# Swapping side chains on a nanobody against RNA 3'-terminal phosphate cyclase

Our target was RNA 3'-terminal phosphate cyclase, from Bilateria.

Target sequence: MAAAVEMDGSIMEGGGQILRVTAALSCINGASIRIHKIRAGRSTPGLRPQHLSGLELVRDICCGNLEGGTVGSTEVTLIPGKIKAGKHTADPQTAGSVGLLLQVSLPCALYADGPSELCLKGGTNADMAPQIDYTIKVFKPIVEKFGVHFDCDLRMRLVSLPVLESCW

Starting nanobody, numbered sequentially along the chain: QVQLQESGGGLVQAGGSLRLSCAASGSTSKPLMWGWYRQAPGKQRELLASITIKGYAMYADSVKDRFTISRDNAKNTVYLQINSLKPEDTAVYYCNSLWVTILLQFYDYWGQGTQVTVSS

Computed backbone of the complex, before any changes:
Amino acid sequence: MAAAVEMDGSIMEGGGQILRVTAALSCINGASIRIHKIRAGRSTPGLRPQHLSGLELVRDICCGNLEGGTVGSTEVTLIPGKIKAGKHTADPQTAGSVGLLLQVSLPCALYADGPSELCLKGGTNADMAPQIDYTIKVFKPIVEKFGVHFDCDLRMRLVSLPVLESCW
Amino acid sequence: QVQLQESGGGLVQAGGSLRLSCAASGSTSKPLMWGWYRQAPGKQRELLASITIKGYAMYADSVKDRFTISRDNAKNTVYLQINSLKPEDTAVYYCNSLWVTILLQFYDYWGQGTQVTVSS
Repeated sequence: MAAAVEMDGSIMEGGGQILRVTAALSCINGASIRIHKIRAGRSTPGLRPQHLSGLELVRDICCGNLEGGTVGSTEVTLIPGKIKAGKHTADPQTAGSVGLLLQVSLPCALYADGPSELCLKGGTNADMAPQIDYTIKVFKPIVEKFGVHFDCDLRMRLVSLPVLESCW
Repeated sequence: QVQLQESGGGLVQAGGSLRLSCAASGSTSKPLMWGWYRQAPGKQRELLASITIKGYAMYADSVKDRFTISRDNAKNTVYLQINSLKPEDTAVYYCNSLWVTILLQFYDYWGQGTQVTVSS
């Protein structure tokens, strides 16, 4: 068995993008990945709920195993299995970006051996509303040009208490 | 920058067949998906078929039994075999492809089109 590819989760911004890129590549290549120092330079290090939701979606698409996958973990290992065709749903329990969920999951779903549908639910807040509109109004039509079907459940925004760490 | 080039169009009699090709250049990576569209004069561009990098093909109902999409990942080329051609199949045929960067940014590219003319 090949050893897991090691990835320093603190490089560059040390934010969510390295987690998403690494998870998608692990899934597509079928290579186990260990990510450490997750968000080490942030005021609250480790996985946030929105990061975990993306990792869990990738795990489910590839029927894999996610070791250390809890909120607050500074290390996680994704062990990919076989990418499963079918309907994949993400329902994060906290504020999360539908666009970011789509970003990480679509390449994985397209590596399945049959049809896939992505049904992505995401929490929103006032600061993220334009990004969600852009994803639905611009990005979704691009991918639908190829016959890919997905649903985005954009709910009426309730004003939430400040729970979002700065990601940018 | 990816460039797509269609070929294989032309004039054919009704009942005939053509094989359209579309090759990508300008990248060493492979697209996630390919698609074929057509547009007849005065009509909207319509999706005919698409195929994923793993070879899963999807078809519009109007062409499902006459058209076959396939791809050659090694050549970065997609094909559309169009059989039992009818005069109403006369159109410009376009390929497109969906690409992703290592940073998970998505782009689509379109070819210039190839004319298919079906005479009665």

Every structure and binding effect you'll hear about was computed, and none was measured in an experiment.

## Round 1: K30P and Q105E

Owing to K30P and Q105E, the complex was predicted to strengthen. Neither position, 30 in CDR1 or 105 in CDR3, touched the target steadily before or after, so the contacts can't tell us why. Proline may have stiffened its loop, or the shift toward negative charge may have helped. Both swaps went into the working design.

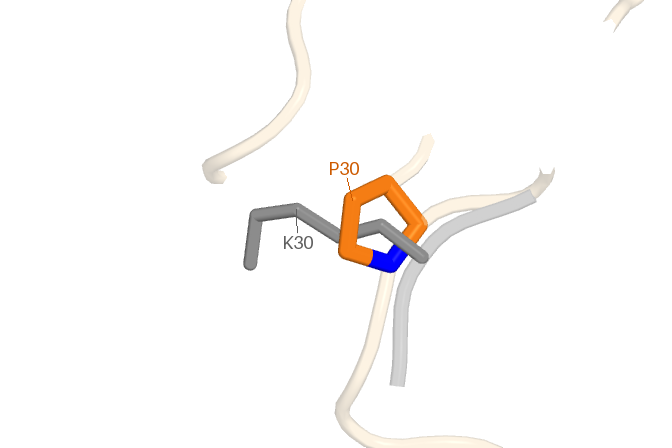
K30P, with no target residue near enough to draw; in the close-ups, old side chains are gray, new ones orange and target residues blue. The close-ups each come from a single predicted structure, whose polar contacts are dashed; the discussion ignores those that don't recur across predictions.

## Round 2: M33L and Y56R

M33L with Y56R, against the working design: far weaker in the prediction. In CDR1, Met33 had rested on the target's Leu110, Phe146 and Val148, while leucine reached only Phe146. In CDR2, Tyr56 had covered the target's Gly114, Pro115 and Leu164, and arginine traded these for a salt bridge to Glu165. Our Leu32 also lost the target's Pro107 and Leu110. New backbone hydrogen bonds formed elsewhere, but apparently couldn't repay the lost nonpolar packing. We kept neither swap.

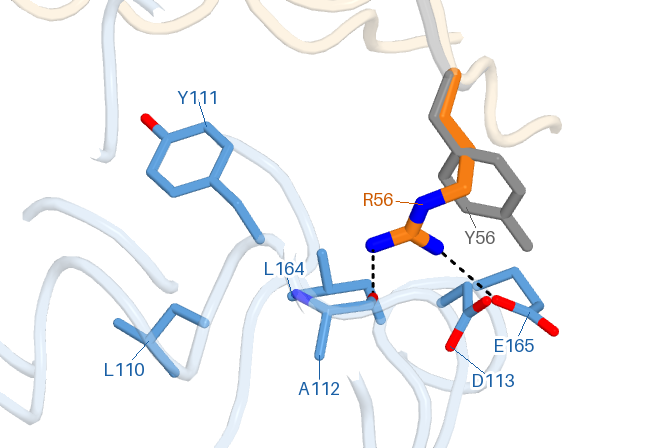
Y56R near the target's Tyr111, Leu164 and Glu165, with the old binder laid onto the new pose.

## Round 3: Y56W and Y59H

The Y56W and Y59H variant was expected to bind about as well as the working design. Tryptophan still lay against the target's Gly114 and Pro115, though it lost Leu164, so the bigger ring seemed to buy nothing. Position 59, also in CDR2, made no lasting contact either way. The working design stayed put.

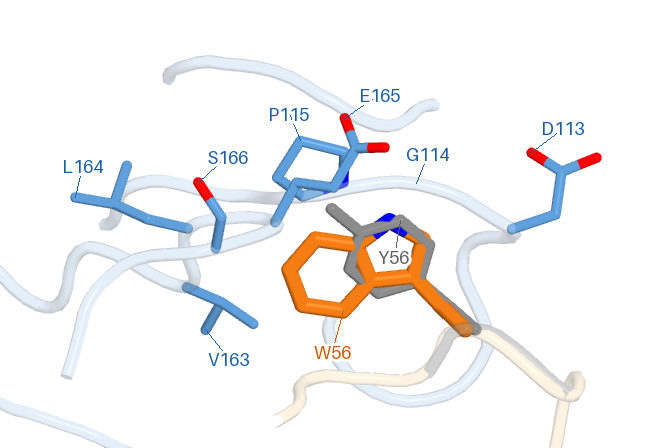
Y56W beside the target's Gly114, Pro115 and Leu164.

## Round 4: T52P and L103F

With T52P and L103F, the modelled complex weakened sharply. In CDR2, Thr52 had touched the target's Leu164, whereas proline met Tyr111. In CDR3, Leu103 had made a backbone hydrogen bond to the target's Gln17, whereas phenylalanine leaned on Met12. Despite new contacts elsewhere, our Leu32 and Met33 both came off the target's Leu110. Notice the echo of round 2: losing that nonpolar patch may have been costly. Both swaps were dropped.

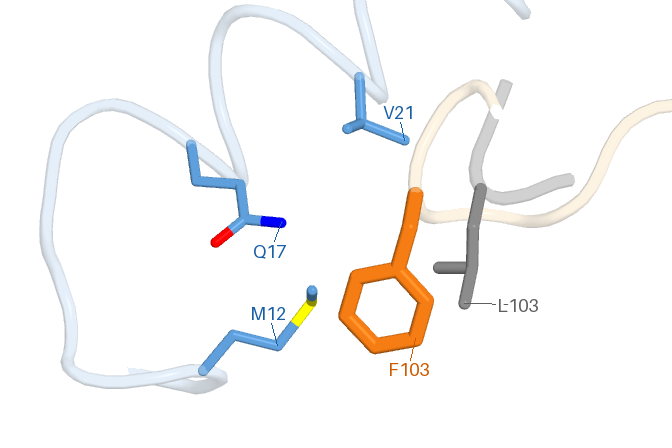
L103F near the target's Met12, Gln17 and Val21.

## Round 5: Y59S and S97T

Y59S plus S97T, compared with the working design: weaker, by prediction. Position 59 still had no stable partner, and CDR3's position 97 only grazed the target's Phe146, as before. The losses came elsewhere, as our Leu32 left the target's Pro107 and our Met58 left Gly147. Perhaps the replaced residues had been supporting their neighbours. We moved on without either swap.

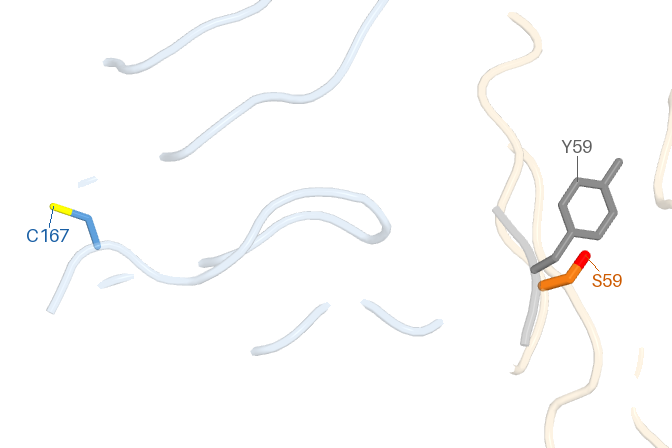
Y59S with the target's Cys167.

## Round 6: Y56L and L103S

The Y56L and L103S variant was predicted to bind more tightly than the working design. Yet Leu56 retained only the target's Gly114, and Ser103 merely brushed Gln17 and Val21, without the earlier backbone hydrogen bond. So the contacts don't explain the gain. Smaller side chains may have let the loops settle more comfortably. Both swaps joined the working design.

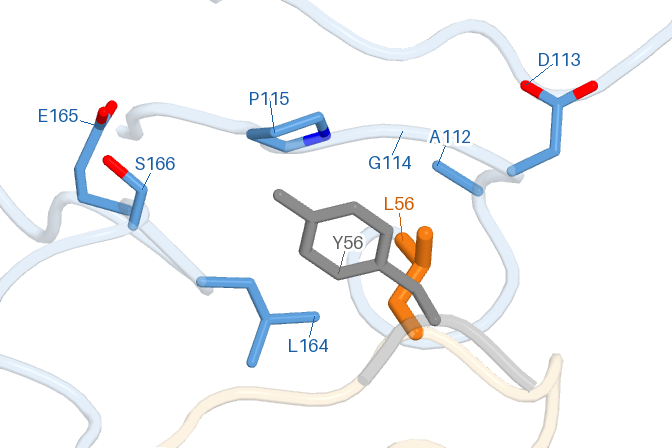
Y56L beside the target's Gly114, Pro115 and Leu164.

## Round 7: K54E and Y59W

After K54E and Y59W, the computed complex became far weaker, with no reliable placement for the nanobody. Lys54, in CDR2, had lain against the target's Tyr111 and Ala112. Glutamate shortened that side chain and reversed its charge near the target's Asp113, which could have been unfavorable. But the bulky tryptophan at noncontacting position 59 could also have contributed. Neither stayed.

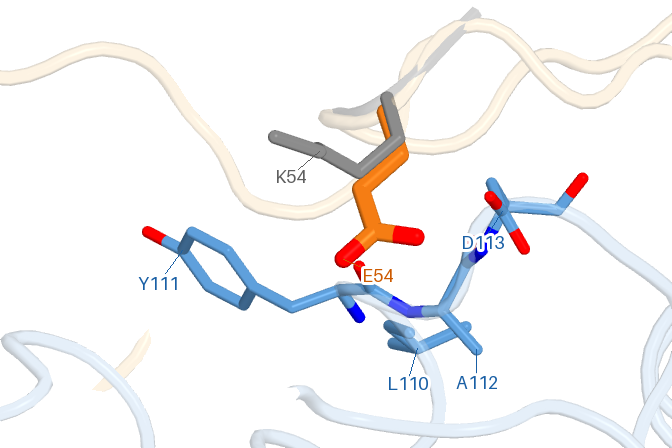
K54E near the target's Tyr111, Ala112 and Asp113, with the variant laid onto the earlier design's pose.

## Round 8: S50K and K54R

S50K and K54R versus the working design: much weaker predicted binding, and no trustworthy pose. Ser50, in CDR2, had sat against the target's Phe146 and hydrogen-bonded to its backbone. A long lysine would probably struggle to fit there. Arginine preserved the charge at 54, so charge there wasn't enough to save this pair. We set both aside.

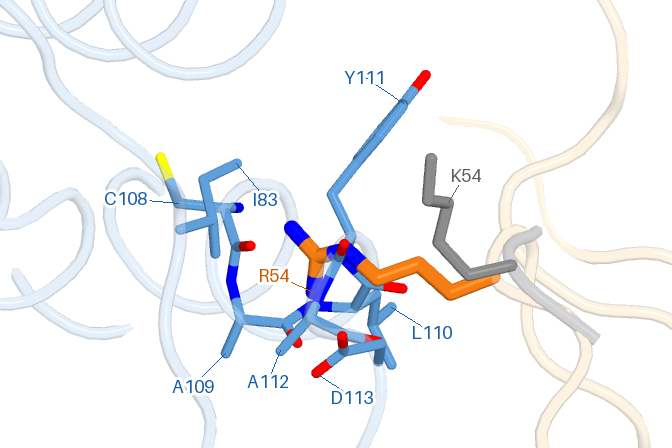
K54R near the target's Leu110, Tyr111 and Asp113, with the variant superposed on the earlier design's pose.

## Round 9: K54I and L98E

The K54I and L98E variant was expected to bind far less tightly than the working design, and it found no convincing pose. Leu98, in CDR3, had pressed against the target's Phe146, and burying a carboxylate there would likely be expensive. Isoleucine also lacked lysine's reach along the target's Tyr111 and Ala112. Every swap at 54 had come with a partner, though, so its own cost stayed unknown. We discarded the pair.

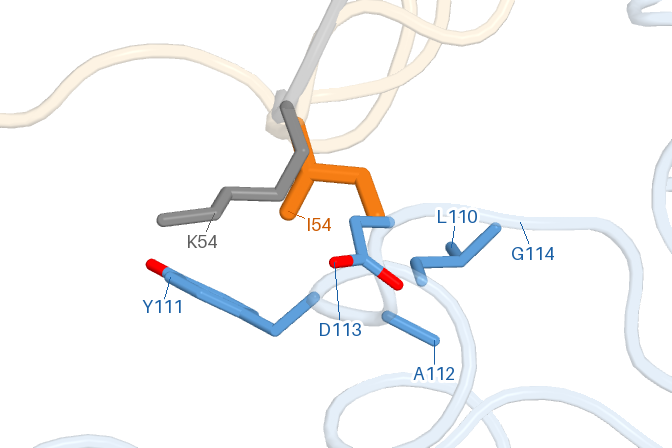
K54I near the target's Tyr111 and Ala112, with the variant placed on the earlier design's pose.

## Round 10: S50D and L56I

Owing to S50D and L56I, the complex was predicted to weaken greatly. Ile56 added the target's Asp113 and Pro115 to its Gly114 contact, but Asp50 lost both the hydrogen bond and the packing with Phe146. The pose shifted, and although our Ser103 gained a backbone bond to the target's Gln17, our Met33 left Val148 and our Met58 left Gly147. Together with round 8, this suggested that position 50 suits a small, neutral hydrogen-bond donor. Neither swap was retained.

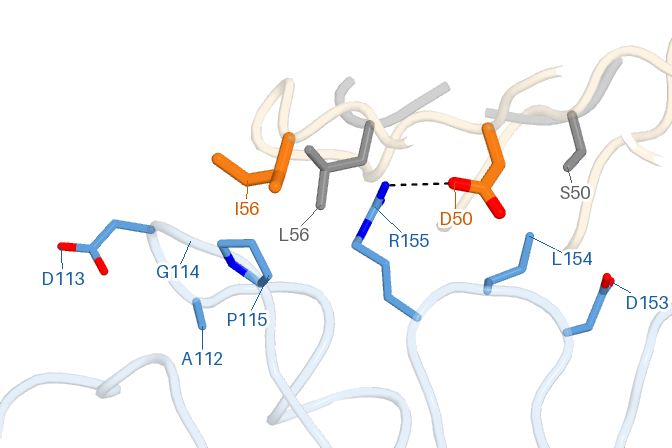
L56I and S50D, with target residues including Asp113, Gly114 and Pro115.

## Round 11: L32Y and L98V

L32Y with L98V, against the working design: far weaker in the model, with no dependable binding position. Leu32 had fitted against the target's Pro107 and Leu110, and Leu98 against its Phe146. Tyrosine may have crowded the first site, while the shorter valine may have fallen short at the second. We kept both leucines.

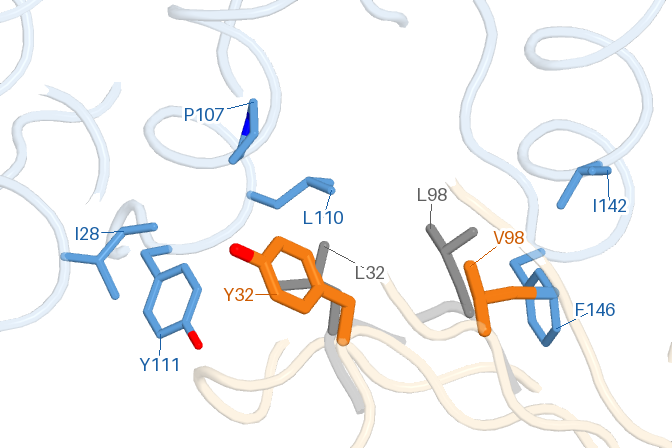
L32Y and L98V near the target's Pro107, Leu110 and Phe146.

## Round 12: L56Y and L98F

The L56Y and L98F variant was predicted to bind less tightly than the working design. The restored Tyr56 regained the target's Pro115, and Phe98 reached Leu106, Leu110 and Phe139 in place of Phe146. Our Ser103 picked up the backbone bond to the target's Gln17, but our Asp108 stopped packing against Lys145. The larger rings may have disturbed the fit, and neither went forward.

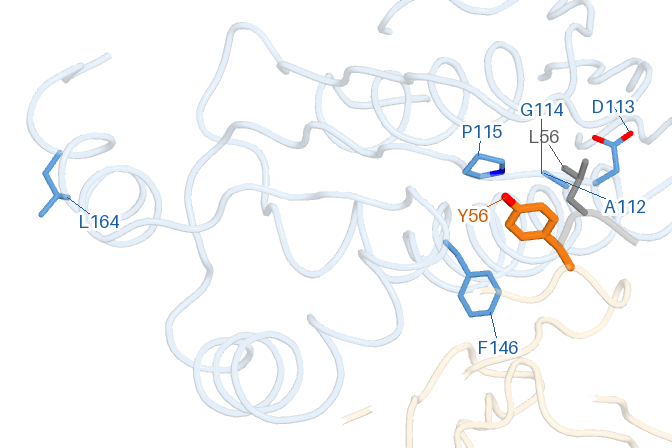
L56Y, with the target's Gly114, Pro115 and Leu164 among the residues drawn.

## Round 13: W34L and L104S

With W34L and L104S, the predicted complex weakened severely and had no settled pose. Leu104, in CDR3, had nestled among the target's Arg20, Val21, Gln103 and Val104, with a backbone hydrogen bond to Gln103. Serine would probably leave that space unfilled. Trp34, in CDR1, had hardly touched the target's Phe146, but may have supported the nanobody's own fold. Both swaps were left behind.

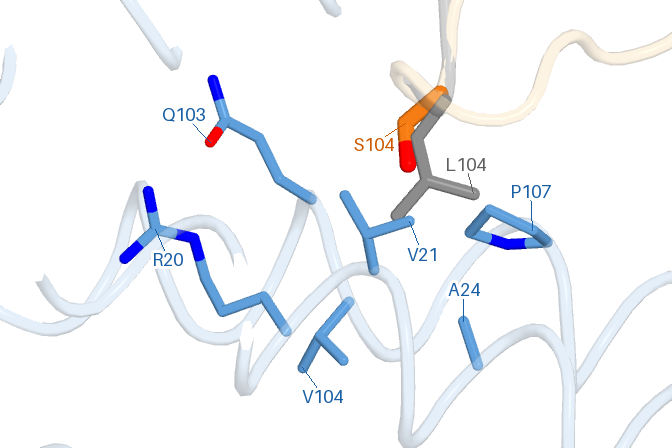
L104S among the target's Arg20, Val21, Gln103 and Val104.

## Round 14: S103G and L104R

S103G and L104R, compared with the working design: much weaker computed binding, again without a credible pose. Ser103 had only skimmed the target's Gln17 and Val21, though glycine could have loosened the loop. Arginine would bring positive charge into Leu104's largely nonpolar site, beside the target's Arg20. So neither a small polar residue nor a long charged one seemed to suit 104. We kept the working design.

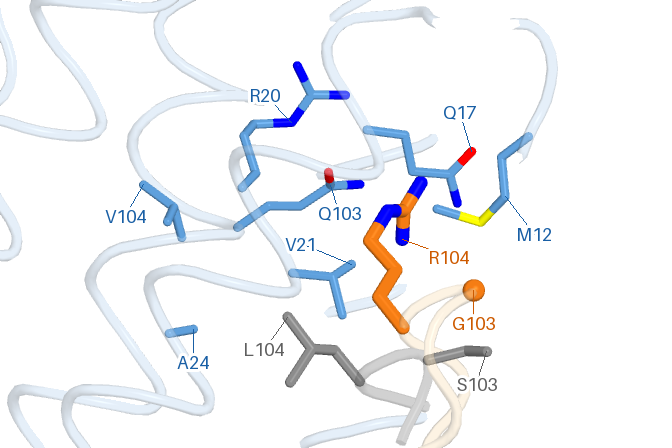
L104R and S103G near the target's Gln17, Arg20, Val21 and Gln103.

## Round 15: L98F and S103L

The L98F and S103L variant was expected to bind more weakly than the working design. Phe98 touched the target's Leu106, Leu110, Ile142, Val143 and Phe146, while Leu103 made only glancing contacts around Gln17. The pose moved: our Leu104 gained the target's Ala24, and our Asp108 again lost its packing on Lys145. Phenylalanine may have been too large, but both its rounds also undid a swap from round 6, so we couldn't isolate it. Neither swap was adopted.

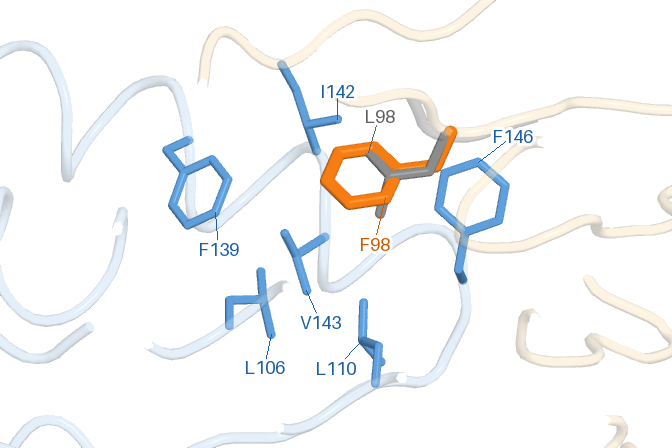
L98F among the target's Leu106, Leu110, Ile142, Val143 and Phe146.

## Round 16: F106Y and D108F

Owing to F106Y and D108F, both in CDR3, the complex was predicted to weaken. Tyr106 kept phenylalanine's contacts with the target's Gln103, Leu106, Pro107 and Phe139, and added a hydrogen bond to Gln103's backbone. Phe108, however, gave up aspartate's salt bridge to the target's Lys145 and its packing on Ile142, Lys145 and Phe146, touching only Phe139. The pose shifted, and our framework Tyr37 lost Lys145 too. Releasing that lysine was the likelier cost, and we kept neither swap.

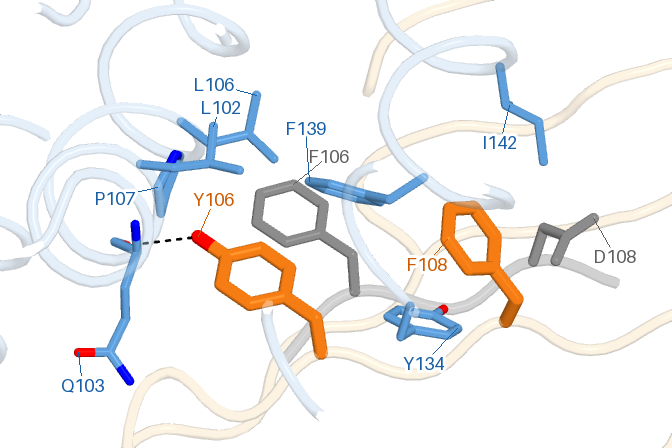
F106Y and D108F near the target's Gln103, Pro107, Phe139 and Ile142.

## What this target wants

The best design came from round 6 and carried K30P, Y56L, L103S and Q105E. It was predicted to bind far better than the start, with moderate confidence in the modelled interface.

Final sequence: QVQLQESGGGLVQAGGSLRLSCAASGSTSPPLMWGWYRQAPGKQRELLASITIKGLAMYADSVKDRFTISRDNAKNTVYLQINSLKPEDTAVYYCNSLWVTISLEFYDYWGQGTQVTVSS

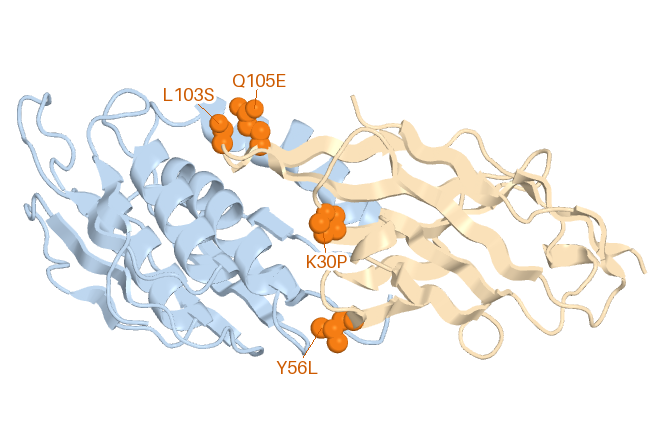
The whole final complex, with the target pale blue, the binder pale orange and side chains that differ from the start as orange spheres.

So what did the predictions favor, remembering that the swaps always came in pairs? They favored well-fitted nonpolar side chains against the target's helices. On the nanobody, that meant Leu32 and Met33 around the target's Leu110, Leu98 on its Phe146, Leu104 between its Val21 and Val104, and an aromatic ring at 106 over its Pro107 and Phe139. Our Ile53 and the long side chain of Lys54 covered the target's Tyr111.

They also favored precise polar anchors: our small Ser50 bonding to the target's Phe146 backbone, our Tyr37 to its Lys145 backbone, and our acidic Asp108 pairing with that lysine's charge.

The predicted gains came at the margins, with Pro30 and Glu105 away from the target and smaller side chains at 56 and 103. The predictions argued against charge at 50, 98 or 104, against resizing the well-seated leucines, and against giving up the target's Leu110 or Lys145 for new contacts elsewhere.